# Fitting a minibinder to the loops and strands of a DUF1249 protein

An aspartate stood out at this binding site, set in a proline-rich loop where it offered a partner both a negative charge and a stretch of backbone. It belonged to the target, a DUF1249 domain-containing protein from Pseudomonadota.

Target sequence: MTVFETPSEFHVAFDTLLAHTQRQLRLYDHDLSRFDIDHSPRHASLRAICVAGGGHRIELLLDDIRHVARDHPRLLQLVRDFGHVIEIRQADPAAPRPDLAFVLADRHGVMLRADKAAEHGTLHLDAPHDVIPLQQSFEAMWQRSQASVSATTLGL

Starting minibinder, 86 residues: MRKEKRAYRKTKKLIRSGKKNQGKPDIFYFDKMMKKMRKALKPAGVSEKVVDKFFLNVFFFLLSGKLDKKAEKEFLKELKEILKKK

This is the structural model for those sequences.
């Protein structure tokens, strides 16, 4: 278990989790604003999962998708080019949404914050018993979600 | 009754309730538990950062099914130290 408390430590924790991710990434957050997801090493890690294809998945569930196209254009390029692997959805605004935020890597990695507004939390790279219940909760929220960010809205 | 004694009792009750439900809960149960723990500890002067860190450690034991009597005792000891520092 690794504790992160600062924005720099948050980024190190996320980068560490991405480096541990082989096939599946599931992310629940408000809007990705803390992640700086278009940063080149992070983008490259996501792209590597996307180009691997078959059986690989990136699922990003956000409370607020309104500014994704403005703030994360490289991420949207991945959605456009690899829509069969990477998908962004908005969590159902009519349903209860937790303050907890988390990122799941494969069946064993978890990055967890008690509050989406906070930058502090914990990273667990070998926690298979923790991933399964969170994955089940993520899937339930994912199935209730409706909207996807369309790559065609990138102004082509 | 001092604010620290009340905060300790309420938080201990939350931990024991979580222990009884560690095989059953979903993320919304844990989200409510977190909110209740913040509410219990805030009047005793415990910062949200300290509460969140303590909660996440307990939460991982709950998720893994590892919150036994020995682990509970260690968390209650830590809680006493958190409350003593103020």
């Amino acid at each position: 278990m690794t504790v992160f408390e600062t924005p720099s430590e948050f980024h190190v924790a996320f980068d560490t989790l991405l480096a541990h991710t082989q096939r599946q990434l599931r992310l629940y957050d408000h809007d990705l604003s803390r992640f700086d997801i278009d940063h080149s090493p992070r983008h490259a890690s996501l792209r590597a999962i996307c180009v691997a294809g078959g059986g690989h998945r990136i699922e990003l569930l956000l409370d607020d998708i309104r500014h994704v196209a403005r703030d994360h254009p490289r991420l949207l390029q991945l959605v456009r080019d690899f829509g069969h692997v990477i998908e962004i959805r908005q969590a159902d605004p009519a349903a209860p949404r937790p303050d907890l935020a988390f990122v799941l890597a494969d069946r064993h990695g978890v990055m967890l914050r008690a509050d989406k507004a906070a930058e502090h939390g914990t990273l667990h790279l070998d926690a298979p018993h923790d991933v399964i219940p969170l994955q089940q909760s993520f899937e339930a929220m994912w199935q209730r979600s409706q909207a996807s960010v369309s790559a065609t809205t990138l102004g082509l | 009754m001092r604010k620290e004694k009340r905060a300790y009792r309420k938080t201990k009750k939350l931990i024991r309730s979580g222990k009884k439900n560690q095989g059953k809960p979903d993320i919304f149960y844990f989200d409510k538990m977190m909110k209740k723990m913040r509410k219990a500890l805030k009047p005793a002067g415990v910062s949200e950062k300290v509460v969140d860190k303590f909660f996440l450690n307990v939460f991982f034991f709950l998720l893994s099914g590892k919150l036994d009597k020995k682990a509970e005792k260690e968390f209650l000891k830590e809680l006493k130290e958190i409350l003593k520092k103020k």

Every structure and outcome here reflects a computational prediction of the interface, with nothing measured at the bench.

The binder's second helix lay along the target loop containing that aspartate, Asp99. Its third helix crossed the target's strands at Leu112 and Thr122 and reached a target helix at Asp130, Pro133 and Leu134. Each candidate was made from the best design so far, called the parent sequence, and compared with it.

## The two contact helices and a neighbouring loop

The first candidate carried F30Y, in the binder's second helix, where Phe30 only grazed the target's Leu100. The substitution was expected to help, and it entered the parent sequence. Tyr30 was just as peripheral, but binder Asp31 and Met34 now rested against Leu100, while binder Lys35 lost its salt bridge to target Asp99. The helix may have settled a little differently, since the tyrosine's own contacts did not explain the gain.

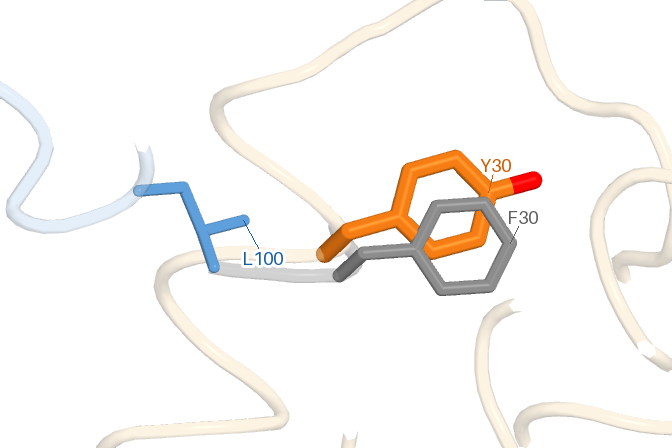
F30Y, with the old side chain in gray, the new one in orange and the target's Leu100 in blue. Throughout, dashed lines are the polar contacts of just the one model drawn; some don't hold up in repeat predictions, and the text doesn't count them.

In the third helix, L63R replaced a leucine that lay against target Pro133 and Leu134. This was expected to hurt badly. Arg63 reached target Asp130 and kept Leu134, but it left Pro133 and formed no salt bridge. A charged group probably suited this nonpolar patch poorly, and the parent sequence kept its leucine.

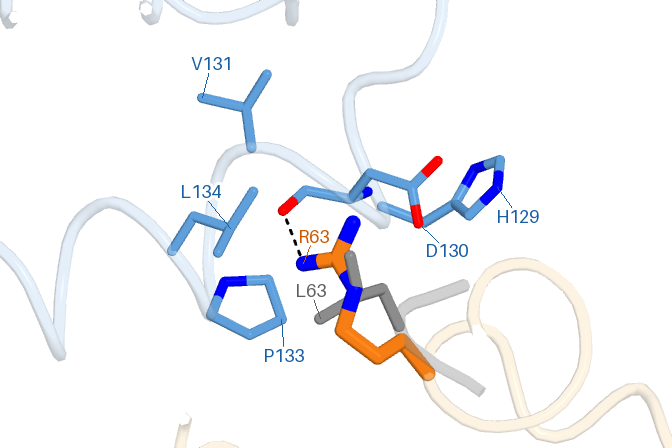
L63R beside target Asp130, Pro133 and Leu134.

G23W/D26H altered the binder loop leading into the second helix, where Gly23 brushed target Pro133 and Asp26 brushed target Ser137. The pair was expected to hurt a great deal and was dropped. Trp23 found no stable partner, His26 stayed marginal, and binder Pro25 came away from target Gln136. Glycine allows backbone shapes that other residues resist, so the loop may have been distorted, although neither substitution was tested alone.

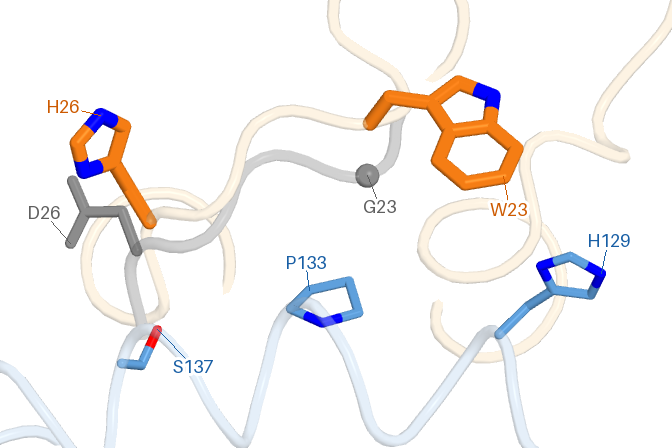
G23W/D26H with target His129, Pro133 and Ser137.

D31W changed a binder aspartate that touched target Pro98 and Leu100 and hydrogen-bonded to the backbone of Asp99 and Leu100, despite lying near Asp99's negative charge. It was expected to hurt severely, so Asp31 stayed. Trp31 leaned on Pro98 and Asp99 and hydrogen-bonded to the latter, but the original backbone bonds were gone. A carboxylate is a good acceptor for backbone NH groups, and that fit apparently outweighed the repulsion between the two acids.

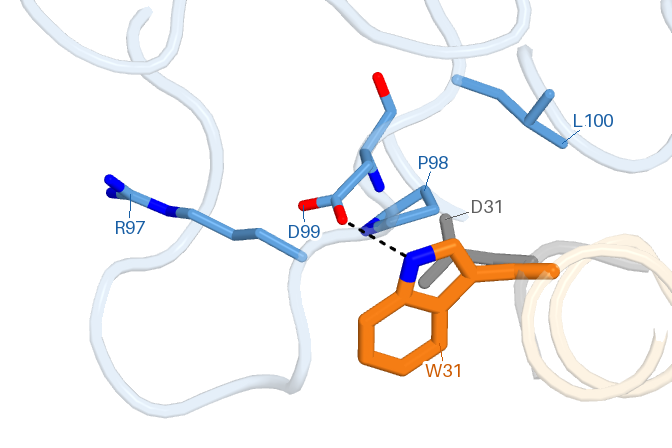
D31W against the target loop from Arg97 to Leu100.

With L63Q, a neutral polar side chain took the place of the binder leucine on target Pro133 and Leu134. The change was expected to hurt and was not kept. Gln63 hydrogen-bonded to the backbone of target Asp130 and still touched Pro133, but it lost Leu134. Like arginine, it covered only part of the nonpolar patch, and the new bond seemingly did not make up the difference.

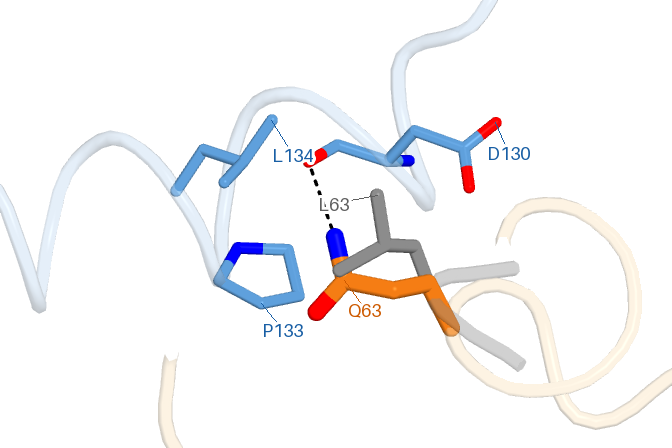
L63Q with target Asp130, Pro133 and Leu134.

D31W/S64G combined substitutions in both helices, at Asp31, which held the target loop's backbone, and at Ser64, which made a backbone hydrogen bond to target Asp130. Together they were expected to hurt badly, leaving the parent sequence unchanged. Gly64 preserved its bond, whereas Trp31 made none, and binder Ile27 lost contact with target Leu100 and Phe102. Given how D31W had fared alone, the tryptophan was the likelier cause.

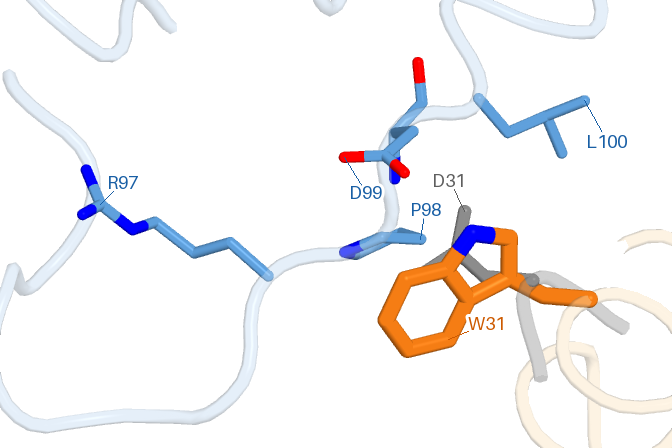
The D31W substitution of this pair, with target Arg97, Pro98, Asp99 and Leu100.

K24A shortened a lysine in the binder loop that had only a glancing contact with target Pro133. Trimming it was expected to hurt, and the lysine was retained. Ala24 had no lasting contact with the target, and binder Met34 slipped off target Leu100. These small shifts offered no clear explanation.

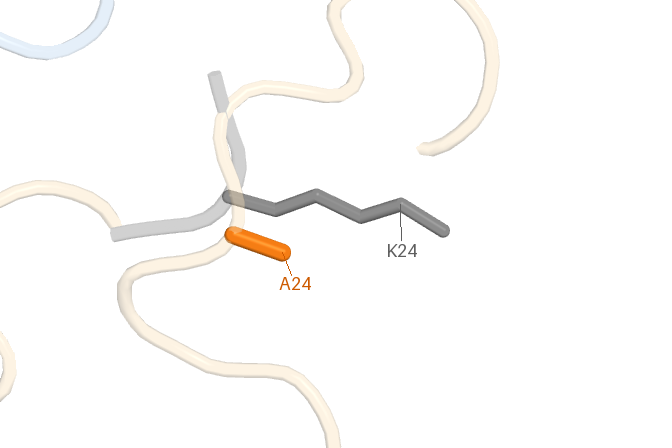
K24A, with no target residue near enough to be drawn.

## The target's strands and their surroundings

F28Y/F59L/S64G changed three binder positions at once. Phe28 had rested on target Pro96, Pro98 and Met141, Phe59 on target Leu100 and Leu112, and Ser64 had its backbone bond to target Asp130. The combination was expected to help, and all three substitutions joined the parent sequence.

Tyr28 kept the prolines but left Met141, Leu59 made no consistent contact, and Gly64 only skimmed target His129 and Asp130. Binder Ile27 did gain target Pro98, yet the contacts mostly thinned and did not account for the improvement. No single substitution could be given the credit.

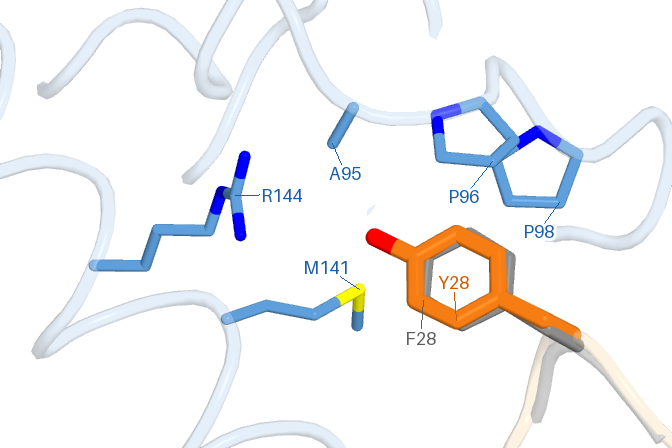
F28Y among target residues including Pro96, Pro98 and Met141.

P25I/L56Q replaced binder Pro25, which sat against target Pro133 and Gln136, and binder Leu56, which nestled among target Leu112, Arg113, Ala114, Gly121 and Thr122. These substitutions were expected to hurt greatly and were discarded. Ile25 lost steady contact with the target, while Gln56 hydrogen-bonded to Thr122 and to the backbone of Leu112 and Ala114. Burying an amide means stripping water from it, a cost those bonds may not have repaid. Losing the rigid proline could equally have been responsible.

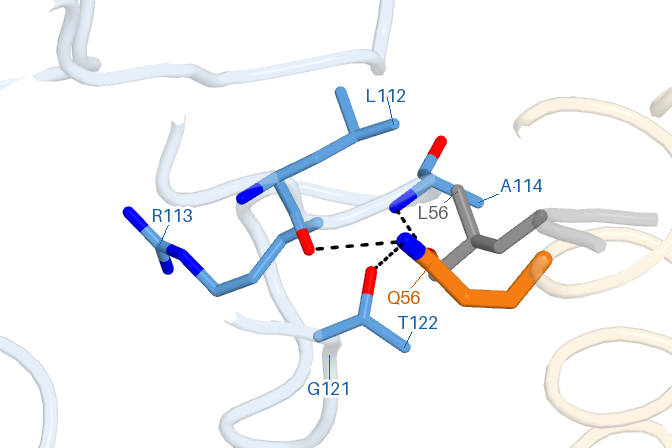
L56Q with target Leu112, Arg113, Ala114, Gly121 and Thr122.

Nearby on the third helix came K53L/N57K. Lys53 had scarcely reached target Val3, and Asn57 had touched target Met1. This pair was expected to help and was carried forward. Leu53 settled against target Val3, Glu5, His120 and Gly121, while Lys57 kept the contact with Met1. Broader packing by the leucine was the plausible reason, though no candidate separated the two substitutions.

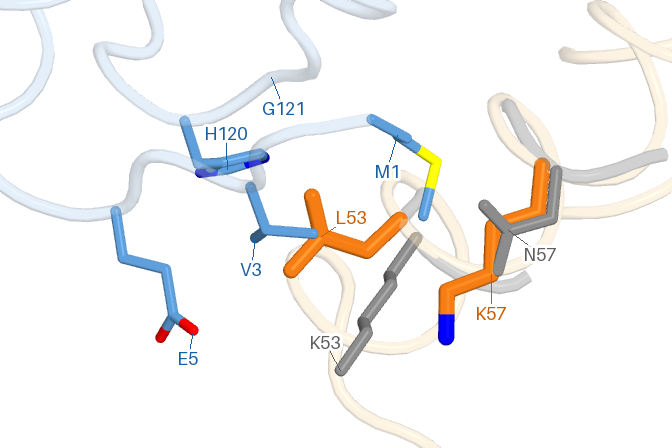
K53L/N57K beside target Met1, Val3, Glu5, His120 and Gly121.

## Around the target's Asp99, Asp115 and Asp130

D31F put a purely nonpolar ring in place of the binder aspartate bonded to the backbone of target Asp99 and Leu100. The swap was expected to hurt, and the parent sequence stood. Phe31 touched target Pro98 and Asp99, but its side chain could form no such bonds, and binder Met34 and Lys35 lost contacts with the same loop. Removing the like-charge pairing again seemed to be worth less than holding the backbone.

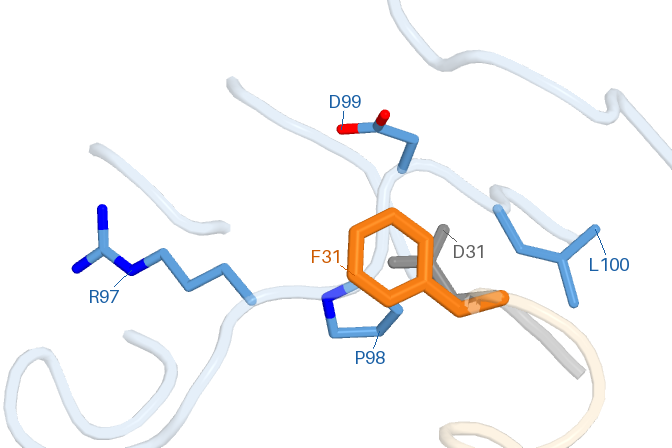
D31F at the target loop spanning Arg97 to Leu100.

E48R reversed the charge of a third-helix glutamate lying close to the target's negatively charged Asp115. It was expected to make little difference and was not adopted. Arg48 did form a salt bridge with Asp115, but binder Asp52 lost its hydrogen bond and packing with target His120. The effects may have cancelled, or the bridge may have been worth little, as is common for charges exposed to water.

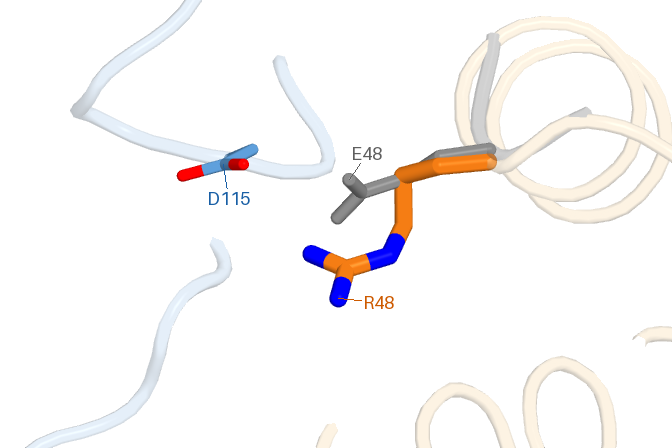
E48R and target Asp115.

L56F enlarged the binder leucine seated between target residues Leu112 to Ala114 on one side and Gly121 and Thr122 on the other. The larger residue was expected to hurt, so Leu56 remained. Phe56 reached target Leu100 but lost Gly121, and binder Arg38 gave up both its salt bridge to target Asp99 and its hydrogen bond to the backbone of Ala114. The ring probably fitted the space less well and disturbed its neighbours.

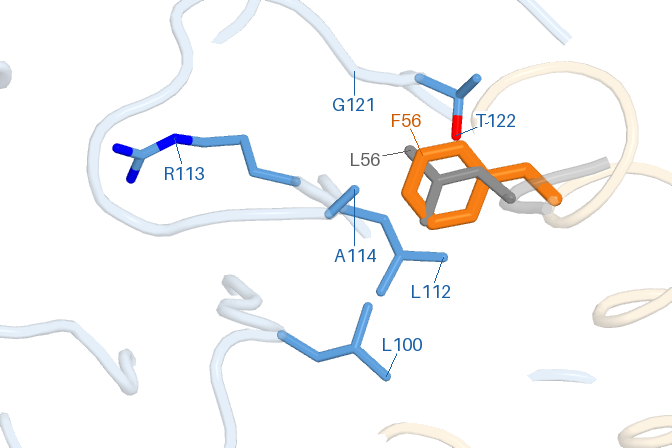
L56F with target Leu100, Leu112, Ala114, Gly121 and Thr122.

E48D kept the binder's negative charge near target Asp115 but put it on a shorter side chain. This was expected to be roughly neutral, and the parent sequence kept Glu48. Asp48 no longer had any persistent contact with the target. Since neither withdrawing the charge nor reversing it changed the outcome, this position appeared to matter little.

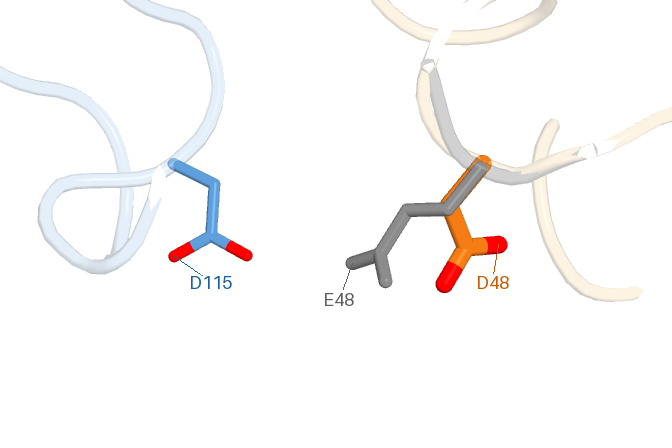
E48D and target Asp115.

L63Y/K66N changed the binder leucine on target Pro133 and Leu134, along with a lysine in the following loop that formed a salt bridge with target Asp130. The two together were expected to hurt and were set aside. Tyr63 retained the leucine's partners and hydrogen-bonded to target Ser137, while binder Ile27 lost its backbone bond to that serine. Asn66 exchanged the salt bridge for a hydrogen bond. Either the bulkier ring or the missing charge could have been the cost.

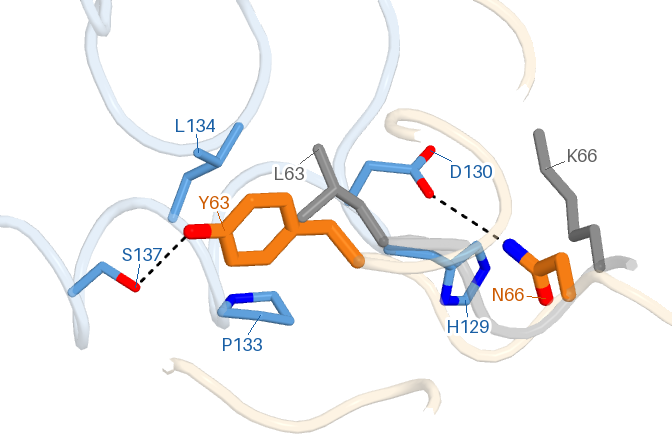
L63Y/K66N with target Asp130, Pro133, Leu134 and Ser137.

D31Y/L56I replaced binder Asp31, on the backbone of the target's Asp99 loop, and binder Leu56, on the target's strands. The pair was expected to hurt severely and was not taken up. Tyr31 hydrogen-bonded to Asp99 but lacked the aspartate's backbone bonds. Ile56, which branches closer to its own backbone than leucine does, lost target Arg113 and Gly121. The result matched those of the other aromatics at position 31, although the isoleucine may have contributed.

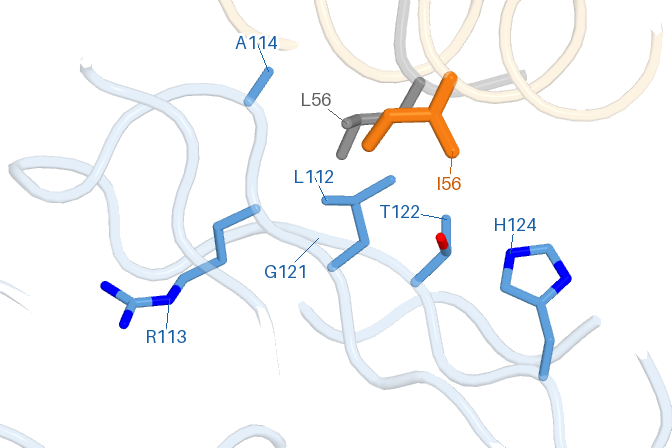
L56I among target Leu112, Arg113, Ala114, Gly121 and Thr122.

## The whole interface

The best design carried F28Y/F30Y/K53L/N57K/F59L/S64G. Taken together, these substitutions were expected to help greatly relative to the starting design, and the interface was predicted with confidence.

Final sequence: MRKEKRAYRKTKKLIRSGKKNQGKPDIYYYDKMMKKMRKALKPAGVSEKVVDLFFLKVLFFLLGGKLDKKAEKEFLKELKEILKKK

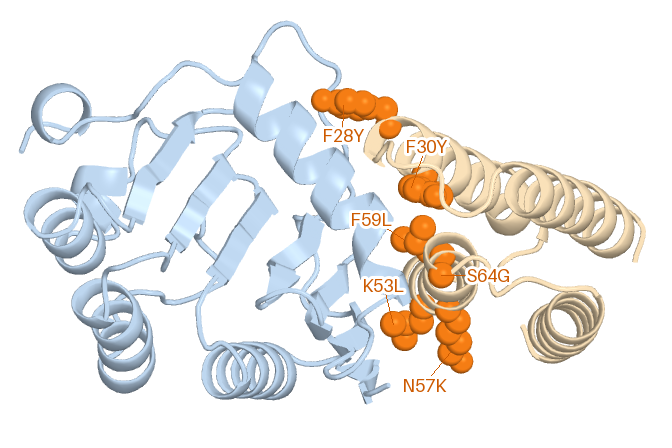
The final complex, with the target in pale blue, the binder in pale orange and the side chains that differ from the start as orange spheres.

On the binder's second helix, the predictions favored aspartate at position 31, where a small hydrogen-bond acceptor could meet the backbone of target Asp99 and Leu100. Hydrophobic and aromatic side chains surrounded it, with Ile27 on target Pro98, Leu100, Phe102 and Met141, Tyr28 on the target loop's prolines, and Met34 on target Leu100 and Ala114. Binder Arg38 supplied a positive partner for Asp99, and tyrosine was preferred to phenylalanine at position 30.

On the third helix, they favored medium-sized nonpolar side chains: Leu56 on the target's strands, Leu63 on target Pro133 and Leu134, and Leu53 by target Val3, the last tested only together with Lys57. In the best design, binder Phe60 also rested on target His124, binder Asp52 bonded to target His120, and binder Lys49 and Lys66 paired with target Glu5 and Asp130, respectively.

The predictions disfavored aromatic rings at binder position 31, arginine or glutamine at 63, phenylalanine at 56, and every candidate that altered the loop from Gly23 to Asp26. Adjusting the charge at position 48 brought no evident benefit. Across these candidates, an added hydrogen bond or salt bridge was a poor guide to predicted binding when it came at the expense of existing backbone bonds or close nonpolar packing.